Tuning a minibinder against a bacterial glyoxalase

The surface that this binder covers on a glyoxalase from a Bacteroidota bacterium is mostly helical. It mixes hydrophobic side chains with histidines and acidic residues, and it extends to the tail of the target chain, which may be one domain of the full protein.

Target sequence: MNRTEDLLKLRPKLRRIKNELNSTLVEKFQNSTLRPILKFQHDLLMLVFHTCLIKNKILFENLSESEKESTLTQLFQKELAFRNQSLGIIIGLFTLEEYSHFAQEPGAYTKRITAMLKQRILSTYDLV

Starting binder, 64 residues: PLTEKERDLLIRVGVIPTFDGKFQLIAGSKNSEAKESLRRLIEKFEESDPEAAEVFRKALAEIQ

Co-folded model of the target and the binder:
């Protein structure tokens, strides 16, 4: 077993990812590492979120768009199990090199990952 | 296989597929609420997306 090779093989190919010459290191990491991992983990993330809604007795479907956004922000801030599971699902699929890069700016990358997680969750409520 | 739309909607109403192609409630979800939500999805999609509606009918019949 080669952990790095296996992790890279699991990732879906994303057809519309472009890294431009002026892309920052954070944008390049987002496009080449974070987006494929978030897509791969999508169903698990949705299940983790649904479990959090059950625990907190939140009727998320019934909230307005602005209420959904603020509620999700509060869950990432106050529900440590949900926050840590959601981040861990993504970070746990990093190669050692990717983690070493993440660890150079952990606050900035955690903020970026959280924003991407919130948007991915919210986008599933645009379906109906 | 289920589409991404079908999986997203199922999870939202408290249902997941099993590895044998059936459906079950997510732990902690209430059966009556999940069934009501599935009936609404069936009604919503039966004309516009009959394949999705059939998925939701199977889930409605199979969850306990």
């Amino acid at each position: 077993m080669n952990r790095t090779e296996d992790l890279l093989k699991l990732r879906p190919k994303l057809r519309r990812i472009k890294n431009e010459l002026n892309s920052t290191l954070v944008e390049k990491f987002q496009n080449s590492t974070l987006r494929p991992i978030l897509k791969f983990q999508h169903d698990l993330l949705m299940l983790v979120f649904h479990t959090c809604l059950i625990k907190n007795k939140i009727l998320f479907e019934n909230l307005s768009e602005s209420e959904k956004e603020s509620t999700l922000t509060q869950l990432f801030q106050k529900e440590l199990a949900f926050r840590n599971q959601s981040l861990g699902i993504i970070i746990g699929l990093f190669t050692l090199e990717e983690y070493s890069h993440f660890a150079q700016e952990p606050g900035a990358y955690t903020k970026r990952i959280t924003a991407m997680l919130k948007q991915r969750i919210l986008s599933t409520y645009d379906l109906v | 296989p289920l589409t991404e739309k079908e999986r997203d909607l199922l999870i939202r109403v408290g249902v997941i597929p099993t590895f044998d192609g059936k459906f079950q409630l997510i732990a902690g979800s209430k059966n009556s609420e999940a069934k009501e939500s599935l009936r609404r999805l069936i009604e919503k999609f039966e004309e516009s997306d009959p394949e999705a509606a059939e998925v939701f009918r199977k889930a409605l019949a199979e969850i306990q």

At the start, the binder's first helix supplies most of the contacts, with R7, D8, I11 and R12 meeting target residues that include H42, D43, M46, E61 and T124. A binder loop lies against target L47 and H50, and the second helix reaches target V128. All structures and outcomes here come from prediction, and none has been measured. Each design makes one or more replacements in the running best, which is initially the starting binder.

What happens when A34V and F45Y are made together in the second helix? Binder A34 has no stable contact with the target, while F45 rests on target V128.

Prediction: The design ranks higher and becomes the running best. Y45 still rests on target V128 and adds a hydrogen bond to its backbone, binder L9 picks up target L127, and V34 stays out of contact. The tyrosine hydroxyl is a plausible source of the gain, though the two replacements are not tested apart.

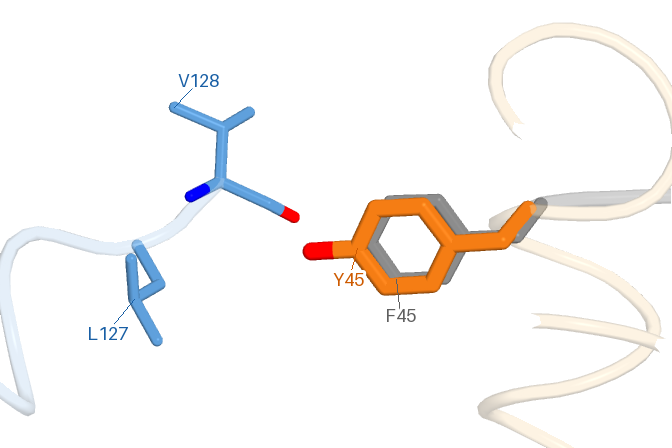
F45Y beside target L127 and V128, with the old side chain gray, the new one orange and target residues blue. Each close-up shows one of several predicted models, with close polar atoms joined by dashes; the text counts only contacts that most of the models share.

How does K5V fare in the first helix? The binder's lysine only grazes target L127.

Prediction: This replacement is computed to be unfavorable, so K5 stays. No reliable bound arrangement emerges. Valine branches close to the backbone and suits helices less well than lysine, which may contribute.

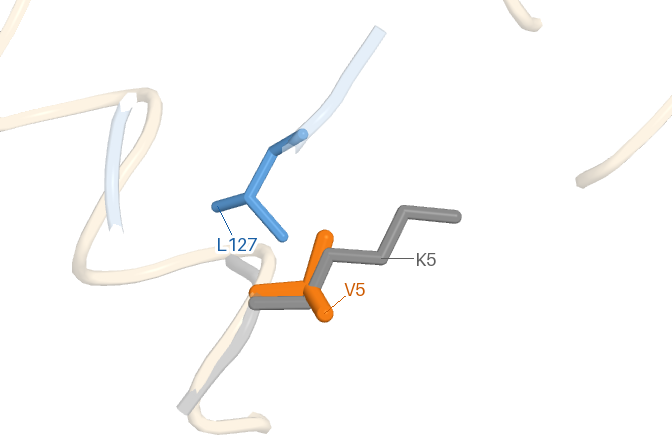
K5V near target L127.

What about V13A, which trims a first-helix residue that has no lasting contact with the target?

Prediction: The design ranks higher, and A13 is carried forward. Alanine makes no lasting contact either, and binder K44 stops leaning on target V128. The contacts do not explain the gain.

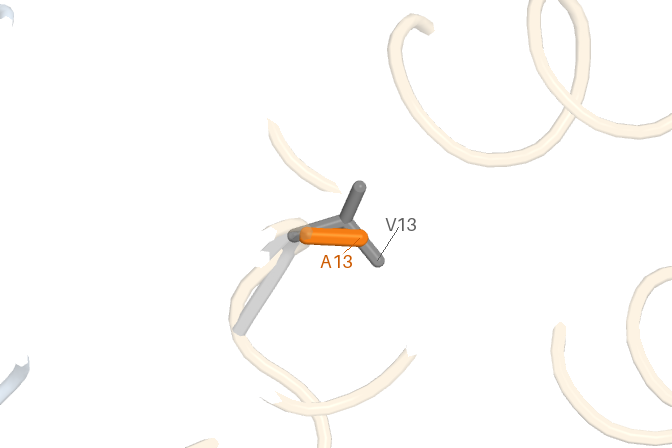
V13A, with no target residue near enough to draw.

What does S29W do in the binder's loop? The serine lightly brushes target H50 and I54.

Prediction: It ranks far lower than the running best and is dropped. The binder can no longer be placed on the target with confidence, possibly because so large a ring has no room between the loop and the target helix.

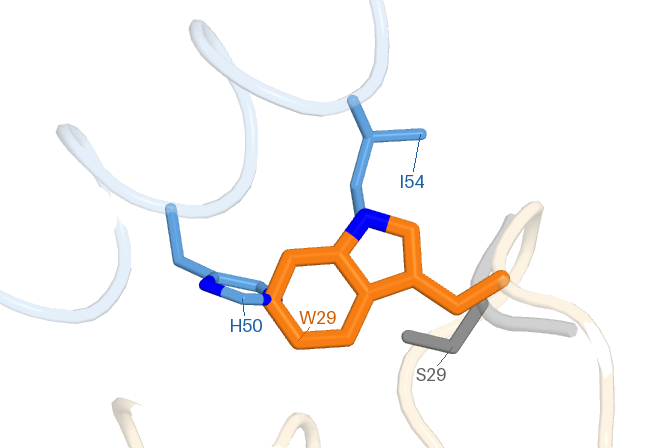
S29W laid onto the earlier design's pose, with target H50 and I54.

How does the first helix respond to I11D? The isoleucine side chain lies against target D43 and M46, and its backbone forms a hydrogen bond with target H50.

Prediction: Aspartate is computed to be strongly unfavorable, and I11 remains. The model finds no dependable pose. A likely reason is that a short, charged side chain gives up hydrophobic cover of target M46 while bringing a negative charge near target D43.

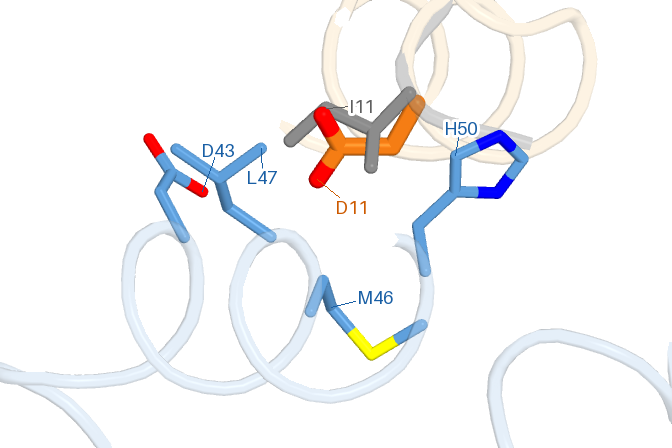
I11D laid onto the earlier design's pose, with target D43, M46, L47 and H50.

What follows from D8A? This first-helix aspartate hydrogen-bonds to target H42 and touches target T124, but it also sits near the like charge of target D43.

Prediction: The design falls far lower in rank and is set aside. Its placement on the target is uncertain. The polar bonding and packing available to an acidic side chain here appear to outweigh any repulsion that alanine relieves.

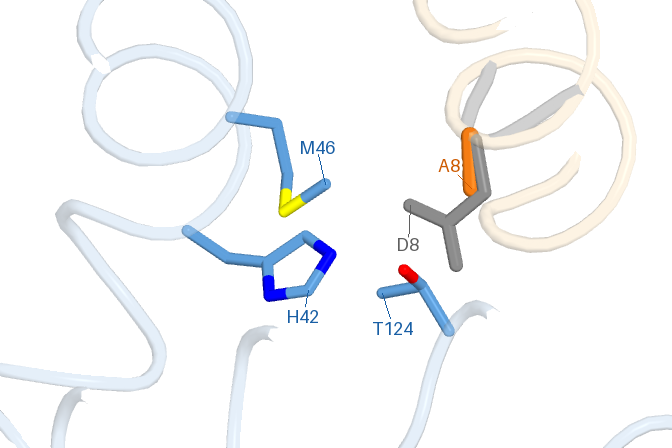
D8A laid onto the earlier design's pose, with target H42, M46 and T124.

Where does G28N rank, given that this loop glycine makes only glancing contact with target I54?

Prediction: It ranks lower, so glycine is retained. Asparagine has the same faint contact with target I54, leaving the result unexplained at the interface. The loop may need a backbone shape that glycine adopts more easily.

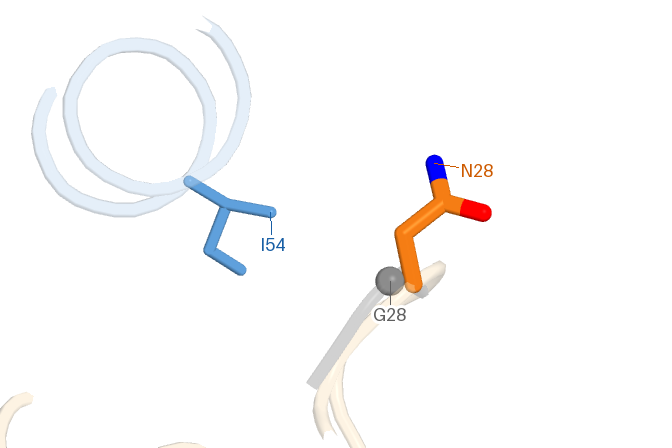
G28N next to target I54.

What is the effect of E4F, early in the first helix? The glutamate just reaches target K39.

Prediction: The replacement is computed to be highly unfavorable and is not kept. Phenylalanine finds no consistent partner, although binder I26 gains contact with target I54 and binder K44 bonds to the backbone of target V128. Losing a loose charge attraction and exposing an oily ring could both be costly, but the contacts hardly account for so large a drop.

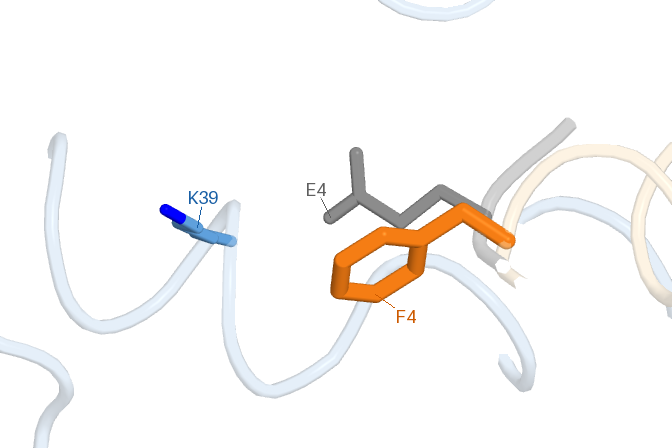
E4F near target K39.

How do S29A and S37R perform as a pair? Binder S29 skims target H50 and I54 from the loop, and S37, in the second helix, has no regular target contact.

Prediction: The pair is computed to be favorable, and both join the running best. A29 skims target I54, and R37 just reaches target L59. Binder I26 shifts from target H50 to T51 and I54, while binder R12 now lies against target H50 and binder I11 loses its backbone bond to that histidine. The loop may be settling more snugly, but neither replacement can be credited alone.

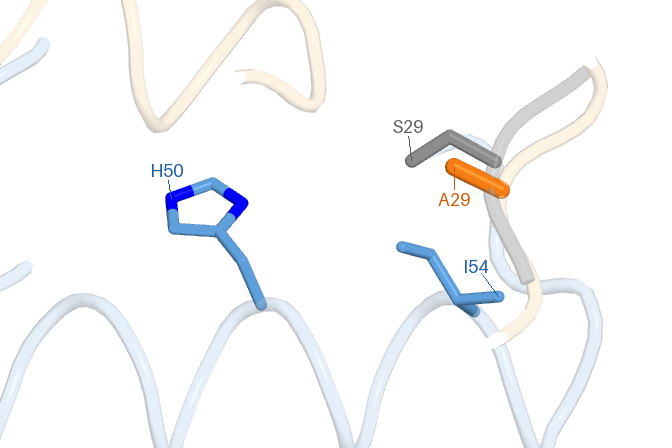
S29A with target H50 and I54.

What comes of combining K5E and I11R? Binder K5 grazes target L127 and V128, and I11 now sits on target M46 and H50.

Prediction: This design ranks far lower, and neither replacement survives. It yields no trustworthy pose. A charge at the hydrophobic contact of position 11 is a reasonable suspect, as with aspartate, though K5E may share the blame.

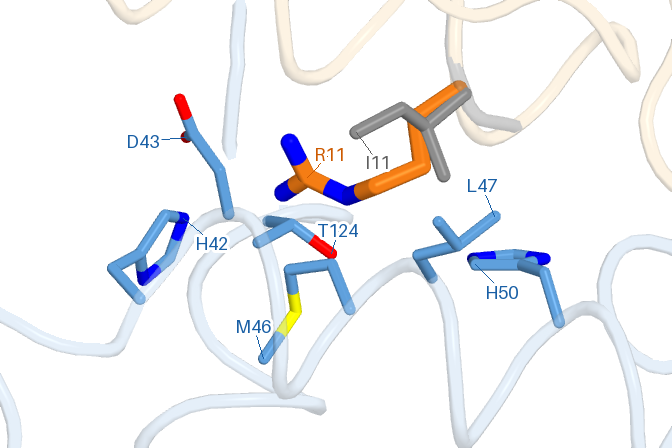
I11R laid onto the earlier design's pose, with target H42, D43, M46, L47, H50 and T124.

Does F19E change anything? This phenylalanine lies in a binder loop and has no sustained contact with the target.

Prediction: Glutamate ranks higher and is carried forward. It has no sustained contact either, so the interface offers no explanation. A charged residue may simply suit this loop better if it faces water.

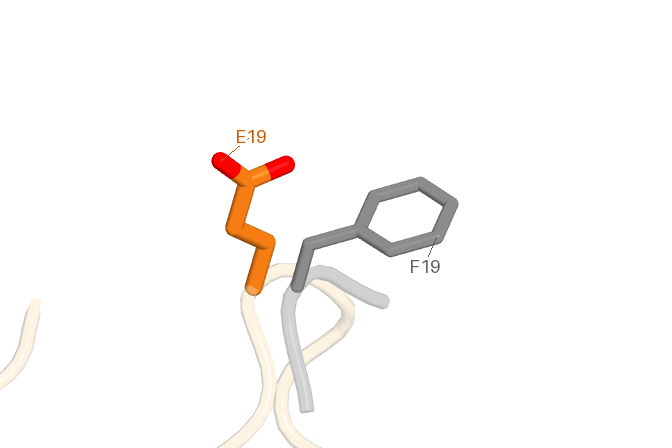
F19E, with no target residue close enough to show.

How does I11N compare, putting a neutral polar side chain where isoleucine covers target M46 and H50?

Prediction: It is computed to be very unfavorable, leaving the running best unchanged. N11 keeps target H50 but loses M46, and binder E4 gains contact with target H42. Since asparagine is uncharged, the result suggests that position 11 needs hydrophobic bulk against the methionine, beyond merely avoiding a charge.

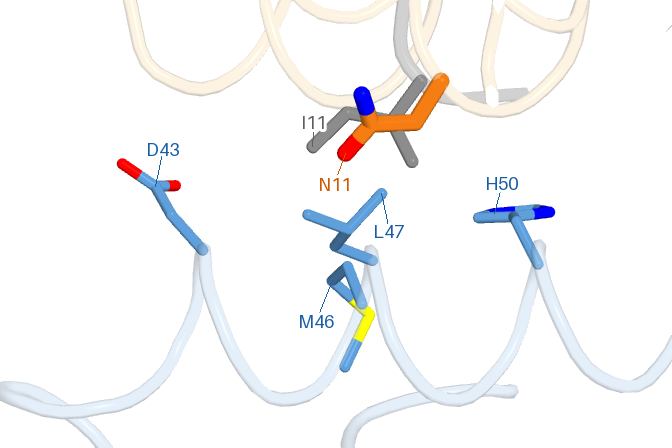
I11N among target D43, M46, L47 and H50.

What if K5I is paired with R12S? Binder K5 brushes target L127 and V128. Binder R12 lies against target H50 and Y125, forms a salt bridge with target E61 and hydrogen-bonds to the backbone of target T124.

Prediction: The pair ranks lower and is discarded. I5 presses on target L127, but S12 retains only target Y125. Among other shifts, binder Y45 loses its hydrogen bond and binder I26 leaves target T51. Losing the arginine's polar links probably hurts, although the effect of K5I cannot be separated out.

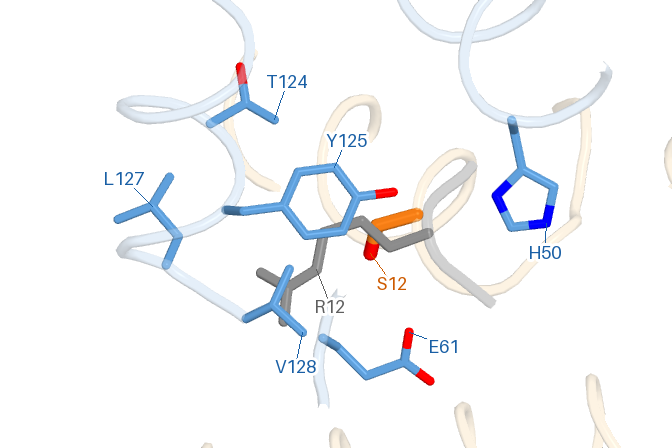
R12S with target H50, E61, T124, Y125, L127 and V128.

Where do D8E and I11M together leave the binder? D8 bonds to target H42 and touches T124, while I11 rests on target M46 and H50.

Prediction: The ranking is essentially unchanged, and the running best stands. E8 bonds to target H50 in place of H42 and keeps T124, and M11 spreads over target M46, L47 and H50. Binder L9 and Y45 lose their contacts with the target's tail. Both replacements preserve the original chemistry, which may be why they are tolerated, though a gain from one could mask a loss from the other.

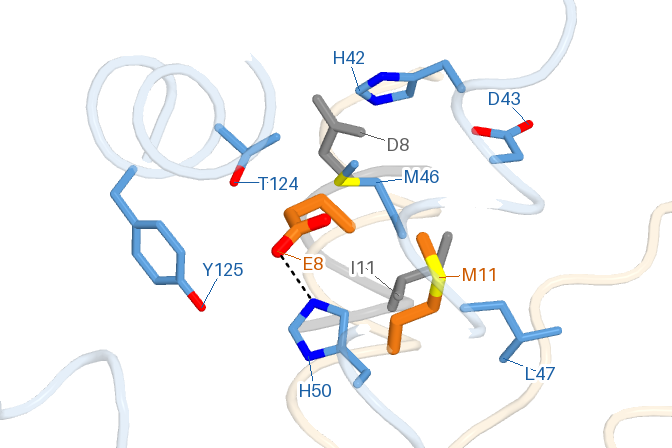
I11M and D8E with target H42, D43, M46, L47, H50, T124 and Y125.

What does R12K do by exchanging one positive side chain for another? The arginine contacts target H50, Y125 and the backbone of T124, and pairs with target E61.

Prediction: Lysine ranks far lower, so R12 stays. K12 keeps the backbone bond and lies against target H50, T124 and Y125, but it has no salt bridge to target E61, which pairs with binder R37 instead. Binder Y45 also loses its packing against target V128. Arginine's longer reach and broad charged tip probably let it hold E61 and the T124 backbone at once.

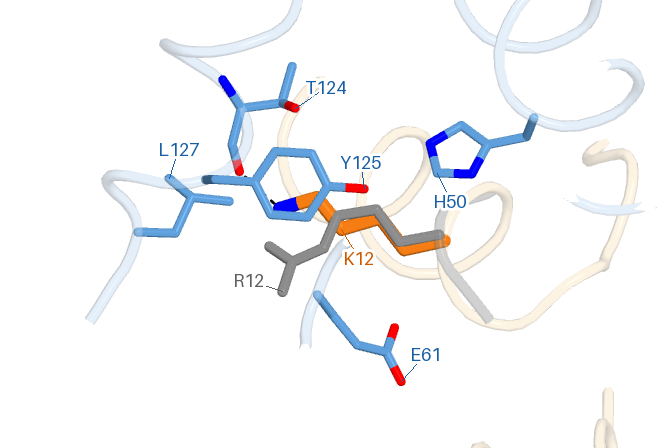
R12K with target H50, E61, T124, Y125 and L127.

How does a design with I16L and Y45F fare? Binder I16, on the first strand, scarcely reaches target L47, and Y45 rests on target V128 while bonding to its backbone.

Prediction: The combination is computed to be unfavorable and is not adopted. L16 meets target L47 more fully, and F45 keeps its packing without the hydrogen bond. Binder K44 regains target V128, while binder I26 loses target T51. The result fits a useful role for the tyrosine hydroxyl, but again a second replacement clouds the comparison.

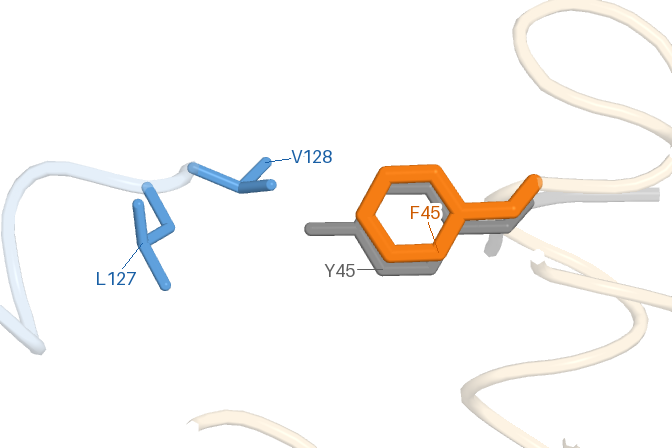
Y45F beside target L127 and V128.

What about K5L on its own, placing a helix-friendly hydrophobic residue where lysine skims target L127 and V128?

Prediction: The design ranks lower, and lysine remains. L5 sits against target L127, but binder Y45 no longer packs against target V128. With valine and leucine both losing ground, helix preference cannot be the whole story, and this position at the rim may suit lysine's flexible, water-friendly side chain.

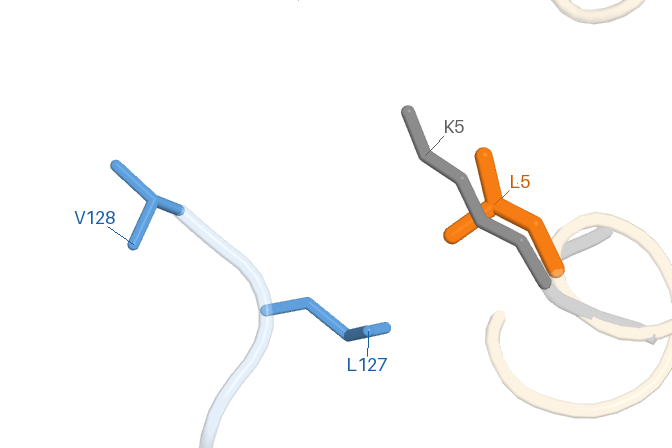
K5L beside target L127 and V128.

How does the loop take A29D? The binder's alanine has only a light contact with target I54.

Prediction: This replacement is computed to be unfavorable, so A29 is kept. D29 hydrogen-bonds to target H50 and lies against I54. Binder I11 regains its backbone bond to target H50, but binder I11 and R12 both stop packing against that histidine, and binder I26 loses target T51. As with tryptophan, a larger side chain here seems to disturb the surrounding fit.

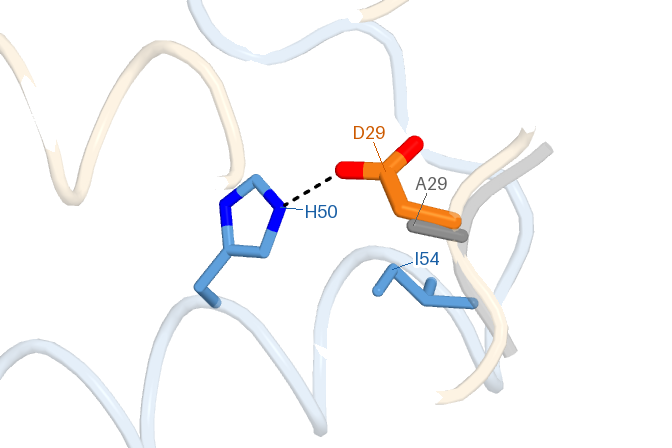
A29D with target H50 and I54.

What happens with I11Y, which puts an aromatic ring where isoleucine lies on target M46 and H50?

Prediction: Tyrosine ranks higher and enters the running best. Y11 keeps both contacts, and it also packs against target D43 and hydrogen-bonds to it. Binder R12 adds packing against target E61. The ring probably supplies the hydrophobic cover that aspartate and asparagine lack, while its hydroxyl offers the nearby acid a partner.

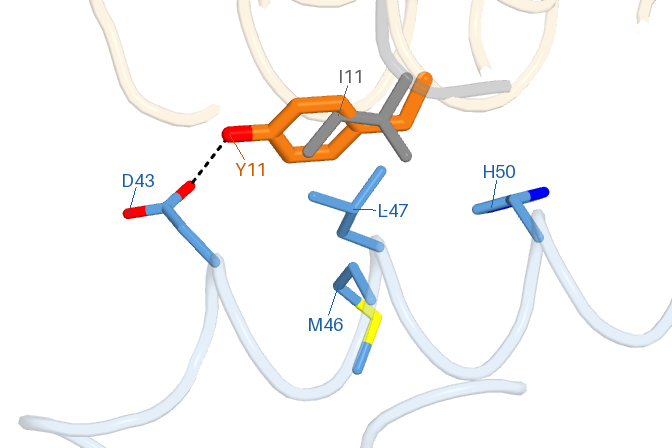
I11Y among target D43, M46, L47 and H50.

This last design is the best overall. It carries I11Y, V13A, F19E, S29A, A34V, S37R and F45Y, ranks far higher than the starting binder and has a confidently predicted interface.

Final binder: PLTEKERDLLYRAGVIPTEDGKFQLIAGAKNSEVKERLRRLIEKYEESDPEAAEVFRKALAEIQ

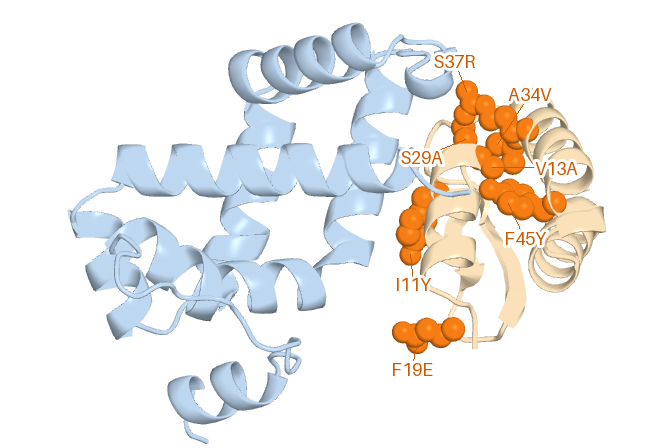
The whole final complex, with the target pale blue, the binder pale orange and side chains that differ from the start as orange spheres.

For this target, the predictions favor a binder whose first helix carries the interface. Position 11 does best with a sizeable, uncharged side chain over target M46 and H50, especially tyrosine, which also bonds to target D43. Position 12 favors arginine, linking target E61 to the backbone of T124. Position 8 favors an acidic residue able to bond to a target histidine. Binder R7 pairs with target D43 and binder L9 meets target L127, though neither is varied.

Around that core, binder I16 and I26 together cover target L47, T51 and I54, and a small residue at binder position 29 appears to leave room for this packing. Tyrosine at binder position 45 holds the backbone of target V128, although its support comes only from paired replacements. Away from the interface, the predictions also favor binder A13 and E19.

The predictions argue against short polar residues at binder position 11, alanine at 8, lysine at 12, bulky or acidic residues at 29, asparagine in place of G28, and hydrophobic replacements for E4 or K5. An added contact, as with K5L or A29D, is no guarantee of stronger predicted binding when existing contacts are lost along with it.